# Edits to a nanobody directed at Vibrio flavodoxin

The target was flavodoxin from Vibrio.

Target sequence: MSTPEIARLKNNWLFDHVNVKFPTKESLQGKVLYQARMDTATYEHYLEVGEQPNGFSLDDIYLVDFHRLTVMFALLQGQQWGSEEEKSAILEFFTQIIFSPPCDLFVGFKDGQPFSTAIVTKHHSTALVSDVFCVGKATDKHFVSAVLEKAKVSASDYDEILIEVVE

Starting nanobody, numbered sequentially rather than by an antibody scheme: QVQLQESGGGLVQPGGSLRLSCAASGFTDSILLERWYRQAPGEEREFVAFIFTEGGSTNYADSVKGRFTISRDNGKNTLYLQMNSLKPEDTAVYFCVARDEGLRDSWGQGTQVTVSS

Modelled complex:
């Protein structure tokens, strides 16, 4: 399956924060690492499964709306890479984010500990949940559903809702 | 390094109230969120509440919702926990914990809260 338009939009939105006049070397290294990971991504349609058991409370999910919270988001994301150099590059890459449409970042907590991340992108009548990470590397279906609800994305309002999956 | 010192613990009757304080000093500008945990004898540490240092959003364990209120005085770098309608099961050592932007935790030494039935 080719990369959906909304996924290209989200990737370009991320890259635009480092495609600047004077980027840091680490942010460019992070872009390379991120792109290589995205080359393995697949996309699934989100199918609303009706009433969900609440494995994630909406009270435990936070929109990233100040820059120091972006650092927490980036450190969680960095756990997906093995070496300290790679983690540092990913941290630098994500911390270049300037909050702007069409993408919103979310951090989830479990028992007071940062546990999970996601990006929600909205474009016309399509939405994408991407960059999903949960501690332990398993995608948590309850978290995806809770993030969509927190972001006010429902099947009644969108023609298509996609989930980005990276192994 | 962030240094944390709790105070305000003590003995209280069921239904009573206490207000815990946690004074932070050192490199406090890096703190992203501040938390209260508690530990009863022979038990694991239990999350109680947190507050983000920016924006002020709060979170509570289900066992304390509606009874406890976390707050912060930014001018004093002091974290508070107002505990109302106290129950014997709230008896524990209460710890404040600061998490910085590097996800490193700094822990206070704890303050004892005892609710006698």
């Amino acid at each position: 399956m080719s990369t959906p338009e909304i996924a290209r939009l989200k990737n370009n939105w991320l890259f635009d924060h480092v495609n600047v006049k004077f980027p840091t070397k680490e942010s460019l290294q992070g872009k390379v690492l991120y792109q290589a990971r995205m080359d393995t991504a697949t996309y699934e349609h989100y199918l609303e499964v009706g009433e969900q058991p609440n494995g994630f409370s909406l009270d435990d999910i936070y929109l990233v709306d100040f820059h120091r919270l972006t650092v927490m988001f980036a450190l969680l994301q960095g756990q997906q890479w093995g070496s300290e150099e790679e983690k540092s590059a990913i941290l630098e890459f994500f911390t270049q984010i300037i909050f702007s449409p069409p993408c919103d970042l979310f951090v989830g907590f479990k028992d007071g500990q940062p546990f999970s991340t996601a990006i929600v992108t909205k474009h016309h009548s399509t939405a994408l949940v991407s960059d999903v990470f949960c501690v332990g590397k398993a995608t948590d279906k309850h978290f995806v559903s809770a993030v969509l609800e927190k972001a006010k994305v429902s099947a009644s309002d969108y023609d298509e809702i996609l989930i980005e999956v990276v192994e | 390094q962030v240094q944390l010192q709790e105070s305000g613990g003590g003995l209280v009757q069921p239904g009573g109230s206490l207000r815990l304080s946690c004074a932070a000093s050192g490199f406090t500008d890096s703190i992203l969120l501040e938390r209260w945990y508690r530990q009863a004898p022979g038990e694991e540490r239990e999350f109680v509440a947190f507050i983000f240092t920016e924006g002020g959003s709060t979170n509570y364990a289900d066992s304390v919702k509606g009874r406890f209120t976390i707050s912060r005085d930014n001018g004093k770098n002091t974290l508070y926990l107002q505990m109302n309608s106290l129950k014997p099961e709230d008896t524990a050592v209460y710890f404040c914990v600061a998490r910085d932007e590097g996800l490193r935790d700094s822990w206070g030494q704890g303050t004892q809260v005892t609710v006698s039935s």

All structures and binding effects described here were computed, and none was measured.

## G102→L

The predicted effect of G102→L was to leave binding about as it was. Glycine in the binder's CDR3 only grazed target L75, and leucine, despite its size, did no more. The starting design remained the template, the best design so far and the basis for the next mutant.

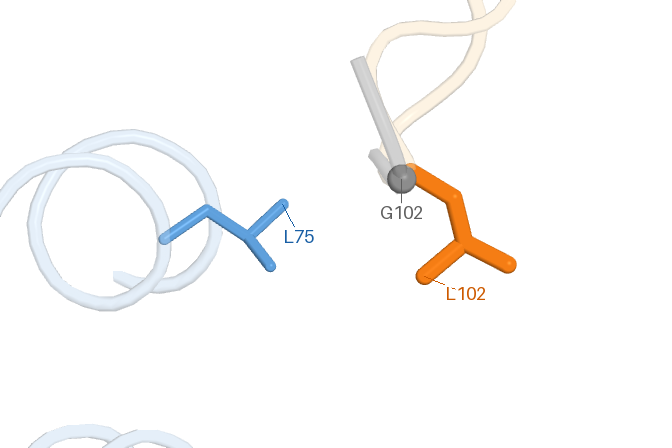
G102→L is shown near target L75, with the old residue in gray, the new one in orange and the target in blue. In every panel, a dashed line is a polar contact in that particular model; a bond that most other predictions lack is treated as absent in the text.

## I31→L + F50→R

I31→L + F50→R gave a worse predicted binder. In the template, the backbone of I31 in CDR1 hydrogen-bonded to target R68, and F50 in CDR2 lay against target Y62, F109 and G112. The mutant could not be placed reliably on the target. Burying a charge in that aromatic patch was plausibly costly, but the edits were not tested separately. Neither was kept.

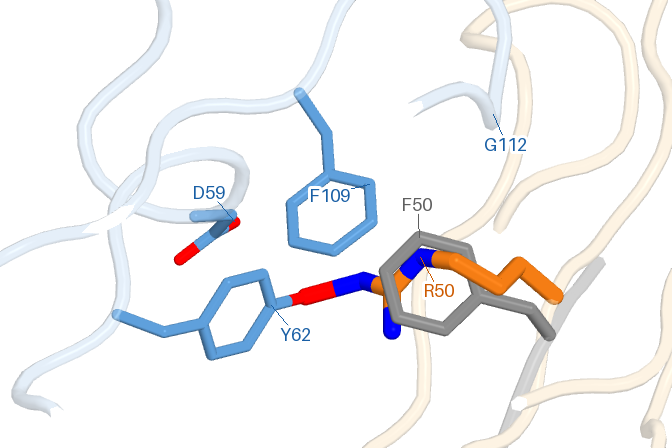
F50→R is shown with target D59, Y62, F109 and G112.

## E54→I

Of the template and the E54→I mutant, the better predicted binder was the template. E54 in CDR2 rested against target F66 and formed a salt bridge with target R68. Isoleucine cannot pair with a charge and is bulkier near the backbone, either of which might have mattered. With no dependable pose for the mutant, the cause stayed uncertain, and E54 was retained.

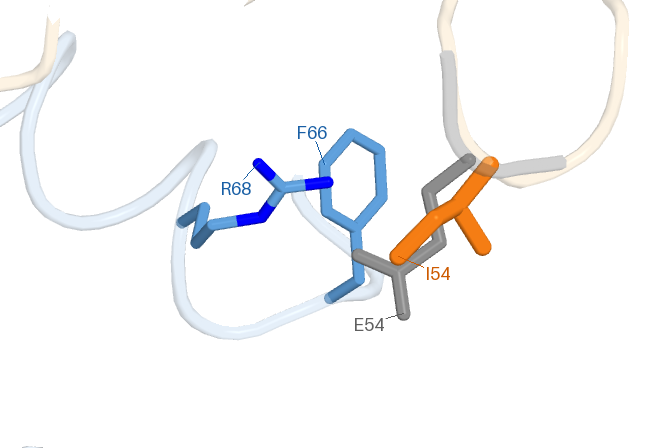
E54→I, laid onto the template's pose, is shown with target F66 and R68.

## F50→W + S57→T

The CDR2 pair F50→W + S57→T was predicted to hurt binding. Both original residues contacted target Y62, and F50 also reached target F109 and G112. Each replacement preserved the general chemistry while adding bulk, and the resulting binding mode was uncertain. Crowding around target Y62 was a possible cause, although neither edit could be singled out. Both were dropped.

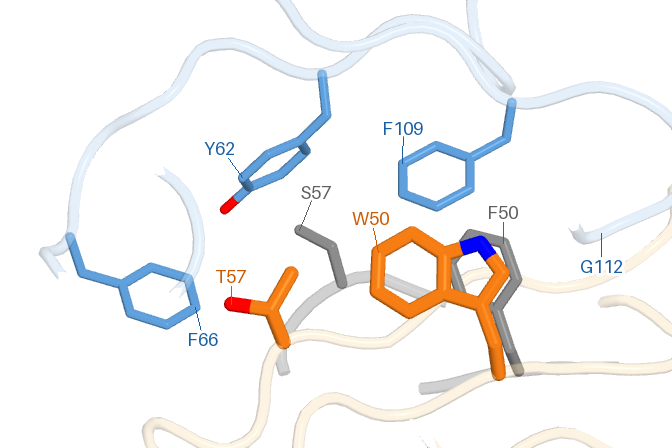
F50→W + S57→T is shown with target Y62, F66, F109 and G112.

## E54→F

Against the target, the E54→F mutant was predicted to perform worse than the template. An aromatic ring could in principle have stacked with target F66 or R68, the partners of E54, but no convincing pose emerged. Two differently shaped hydrophobic residues had now fared poorly here, suggesting that this position preferred a flexible, polar or acidic side chain. The template was unchanged.

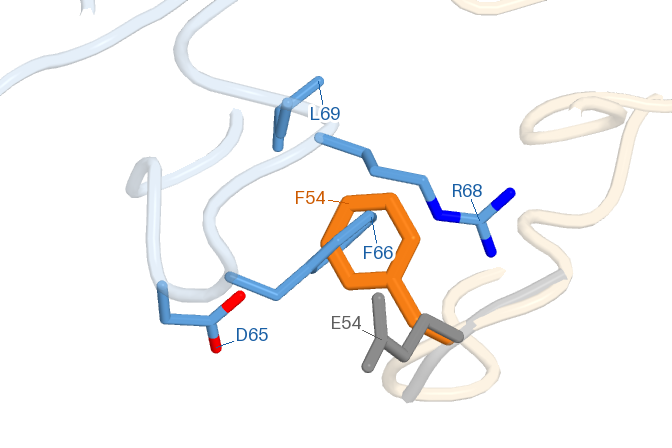
E54→F, laid onto the template's pose, is shown with target D65, F66, R68 and L69.

## E101→L

Following E101→L, the binder was expected to hold the target more tightly. E101 in CDR3 had only brushed target R68, V71 and L75, whereas leucine packed against R68. A nonpolar side chain probably suited this helical surface, including the aliphatic stem of the arginine, better than an unpaired carboxylate did. The gain came despite loss of the salt bridge between binder E54 and target R68, so that bridge alone may not explain the preference for E54. This mutant became the template.

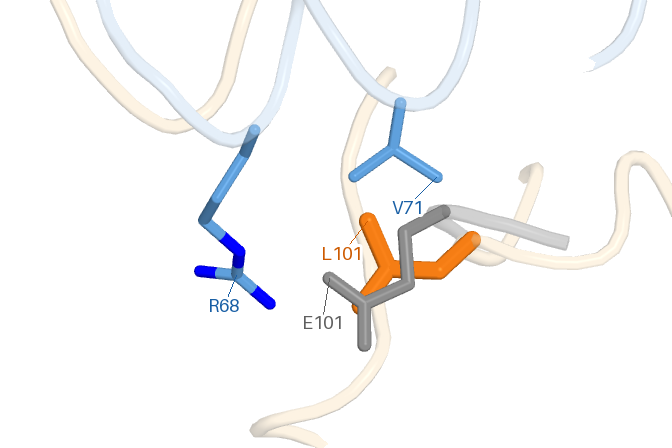
E101→L is shown with target R68 and V71.

## F52→H + G102→P

The predicted effect of F52→H + G102→P was to weaken binding greatly. F52 in CDR2 sat among target Y62, F66, L69 and F109, a hydrophobic cluster likely to disfavor the smaller, more polar histidine. G102 hardly reached target L75, but proline could have distorted the CDR3 backbone. The mutant had no well-defined pose, and either edit could have been responsible. Neither was carried forward.

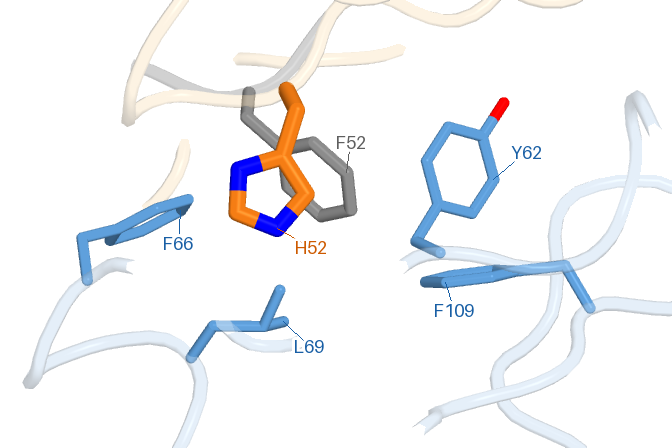
F52→H, laid onto the template's pose, is shown with target Y62, F66, L69 and F109.

## N59→Y + L103→E

N59→Y + L103→E produced a far worse predicted binder. Binder N59, in CDR2, had hydrogen-bonded to the backbone of target D59 and to target D60 and Y62. L103, in CDR3, had covered target M72 and L75. One edit thus replaced a compact polar group with a large ring, and the other put a charge beside nonpolar residues. No reliable pose was obtained to distinguish these explanations, and both edits were discarded.

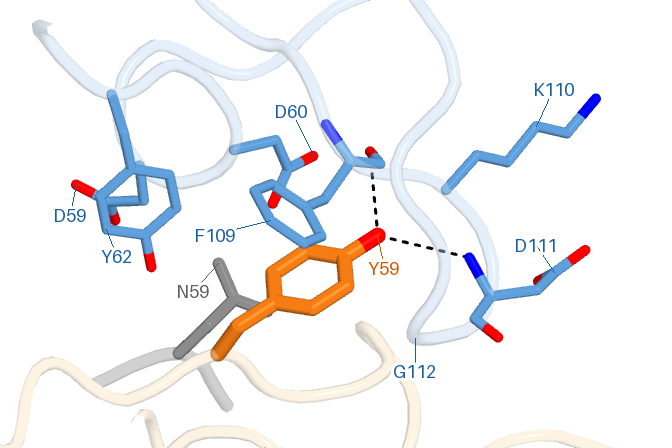
N59→Y is shown with target D59, D60, Y62, F109, K110, D111 and G112.

## D29→L

Between the template and the D29→L mutant, the predictions favored the mutant by a wide margin. The backbone of D29 in CDR1 had hydrogen-bonded to target R68, while leucine made no stable target contact, so direct contacts did not explain the gain.

Elsewhere, binder E34 formed a salt bridge with target R68, and binder E54 recovered its own. Binder I31 lost its backbone bond to that arginine, and binder L32 lost its packing on target F66 and M72. Removing the aspartate may have let the residues around R68 rearrange. The mutant became the template.

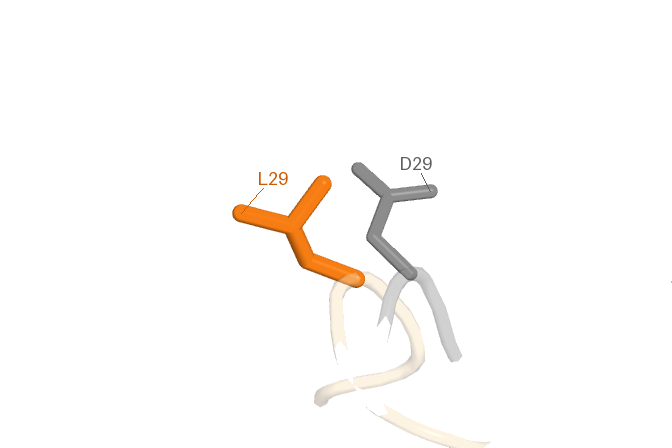
D29→L is shown with the earlier binder laid onto the new pose and no target residue close enough to be drawn.

## R35→L

R35→L was predicted to help binding. In the starting design, this CDR1 arginine had hydrogen-bonded to target Q113 and the backbone of target G112, but in the current template it only skimmed them. Leucine likewise made just marginal contact with target G112.

The benefit may have come from removing a poorly satisfied charge or from resettling CDR1. Binder L32 again packed on target F66 and M72, and the backbone of binder L29 bonded to target R68, while the salt bridge from binder E34 disappeared. The edit was carried forward.

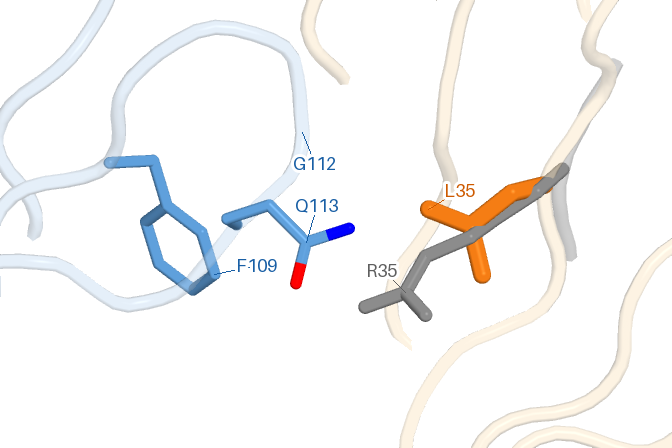
R35→L is shown with target F109, G112 and Q113.

## S57→V

The S57→V mutant performed worse than the template in the predictions. Serine and valine at this CDR2 position both packed against target Y62, so the contacts offered no clear explanation. Valine, like the threonine in the earlier double mutant, branches close to the backbone, which may have fitted poorly here. S57 was retained.

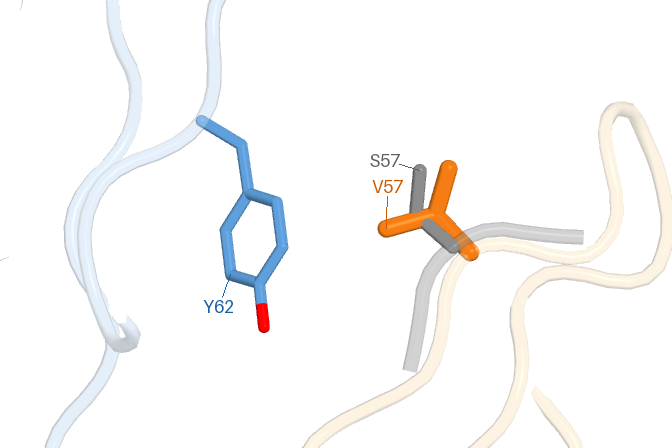
S57→V is shown with target Y62.

## N59→S

Following N59→S, the binder was expected to bind much less tightly. The hydrogen bonds from binder N59 to the target D59 backbone, D60 and Y62 gave way to glancing contact with the latter two. Serine, though polar, was probably too short to stand in for an amide that both donates and accepts hydrogen bonds. This single edit showed the importance of N59 more directly than N59→Y + L103→E had, and it was rejected.

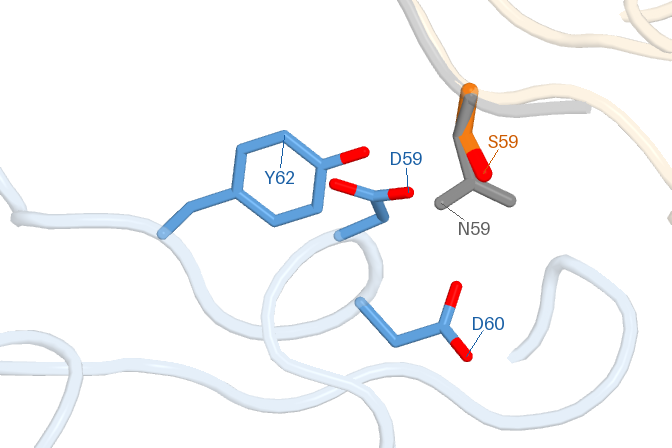
N59→S is shown with target D59, D60 and Y62.

## S30→Y + L32→E

The modelled effect of S30→Y + L32→E, both in CDR1, was to weaken binding. S30 had lightly touched target R68, and tyrosine found no lasting partner. Glutamate at 32 still lay against target R68 and M72 but lost leucine's contact with target F66, and it formed no salt bridge in return. The backbone bond from binder L29 to target R68 was also lost. A charge may have been ill suited to this largely nonpolar spot, although the tyrosine could also have contributed. Neither edit was kept.

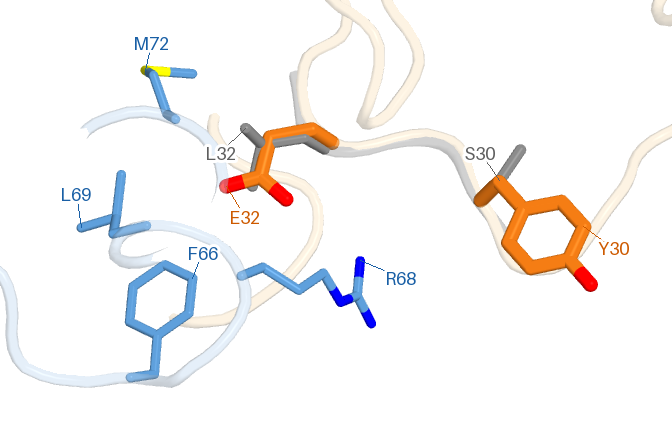
S30→Y + L32→E is shown with target F66, R68, L69 and M72.

## L29→Y + G102→L

L29→Y + G102→L yielded a better predicted binder. Y29 preserved the backbone hydrogen bond to target R68 and added packing against it, as suits an aromatic ring beside arginine. L102, like glycine, only grazed target L75.

Binder T53 gained a hydrogen bond to target R68, and binder L101 extended onto target V71 and M72. Meanwhile, binder L103 left target M72 and L75, and framework Y37 lost its bond to target Q113. The earlier neutral result for G102→L hinted at a role for Y29, but it came from a different template, and Y29 was never tested alone. Both edits entered the template.

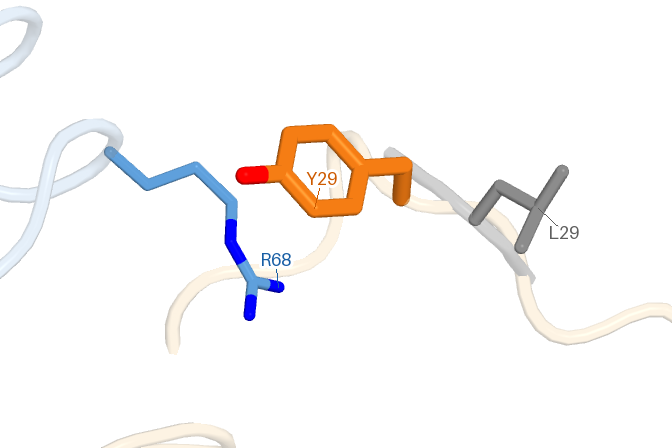
L29→Y is shown with target R68.

## Y29→P + F50→L

Of the template and the Y29→P + F50→L mutant, the template was by far the better predicted binder. Proline lost the backbone bond and the packing that Y29 had made with target R68, leaving only a faint contact. Leucine at 50 still met target F109 and G112 but no longer reached Y62. Binder L101 also lost target M72, while binder Y37 regained its bond to target Q113. Both edits removed an aromatic contact, and their shares of the decline could not be separated. Neither was adopted.

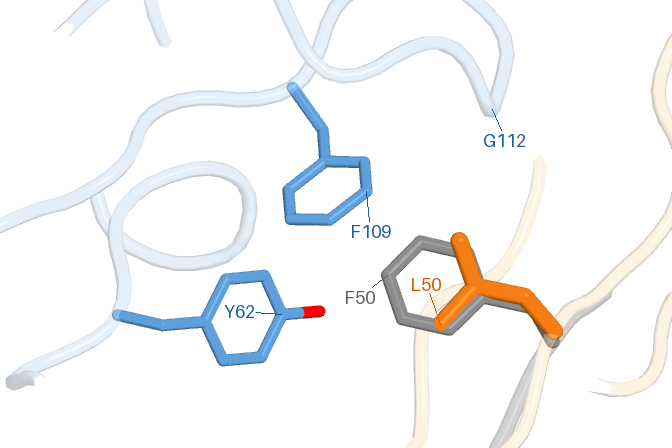
F50→L is shown with target Y62, F109 and G112.

## Final design and target preferences

The best design was the L29→Y + G102→L mutant, which differed from the start by D29→Y + R35→L + E101→L + G102→L. It had a confidently modelled interface and was predicted to bind far better than the starting nanobody.

Final sequence: QVQLQESGGGLVQPGGSLRLSCAASGFTYSILLELWYRQAPGEEREFVAFIFTEGGSTNYADSVKGRFTISRDNGKNTLYLQMNSLKPEDTAVYFCVARDLLLRDSWGQGTQVTVSS

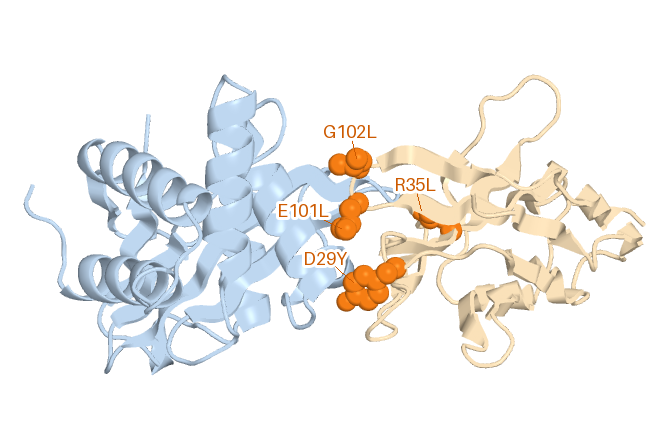
The final complex is shown with the target in pale blue, the binder in pale orange and the side chains that differ from the start as orange spheres.

The predictions favored a binder that covered the target's hydrophobic patch of Y62, F66, L69 and F109, with phenylalanine at binder positions 50 and 52 and a small serine at 57. At the edge of this patch, they favored asparagine at 59, whose amide could satisfy target D59, D60 and Y62. Framework F47 against target D111 and G112, and framework K65 paired with target D59, also contributed contacts but were not varied.

Around target R68, the preferred arrangement mixed packing with polar bonds. Binder Y29, L32 and L101 supplied the packing, with the leucines extending onto neighboring nonpolar residues, while E54, T53 and the CDR1 backbone supplied the polar partners. Leucine also did better than the charged starting residues at 29, 35 and 101, even where it made little direct contact.

The clearest changes to avoid were shortening binder N59, making E54 hydrophobic and placing valine at 57. On the less certain evidence of double mutants, the predictions also disfavored replacing F50 or F52, adding acids at 32 or 103, and introducing proline at 29 or 102.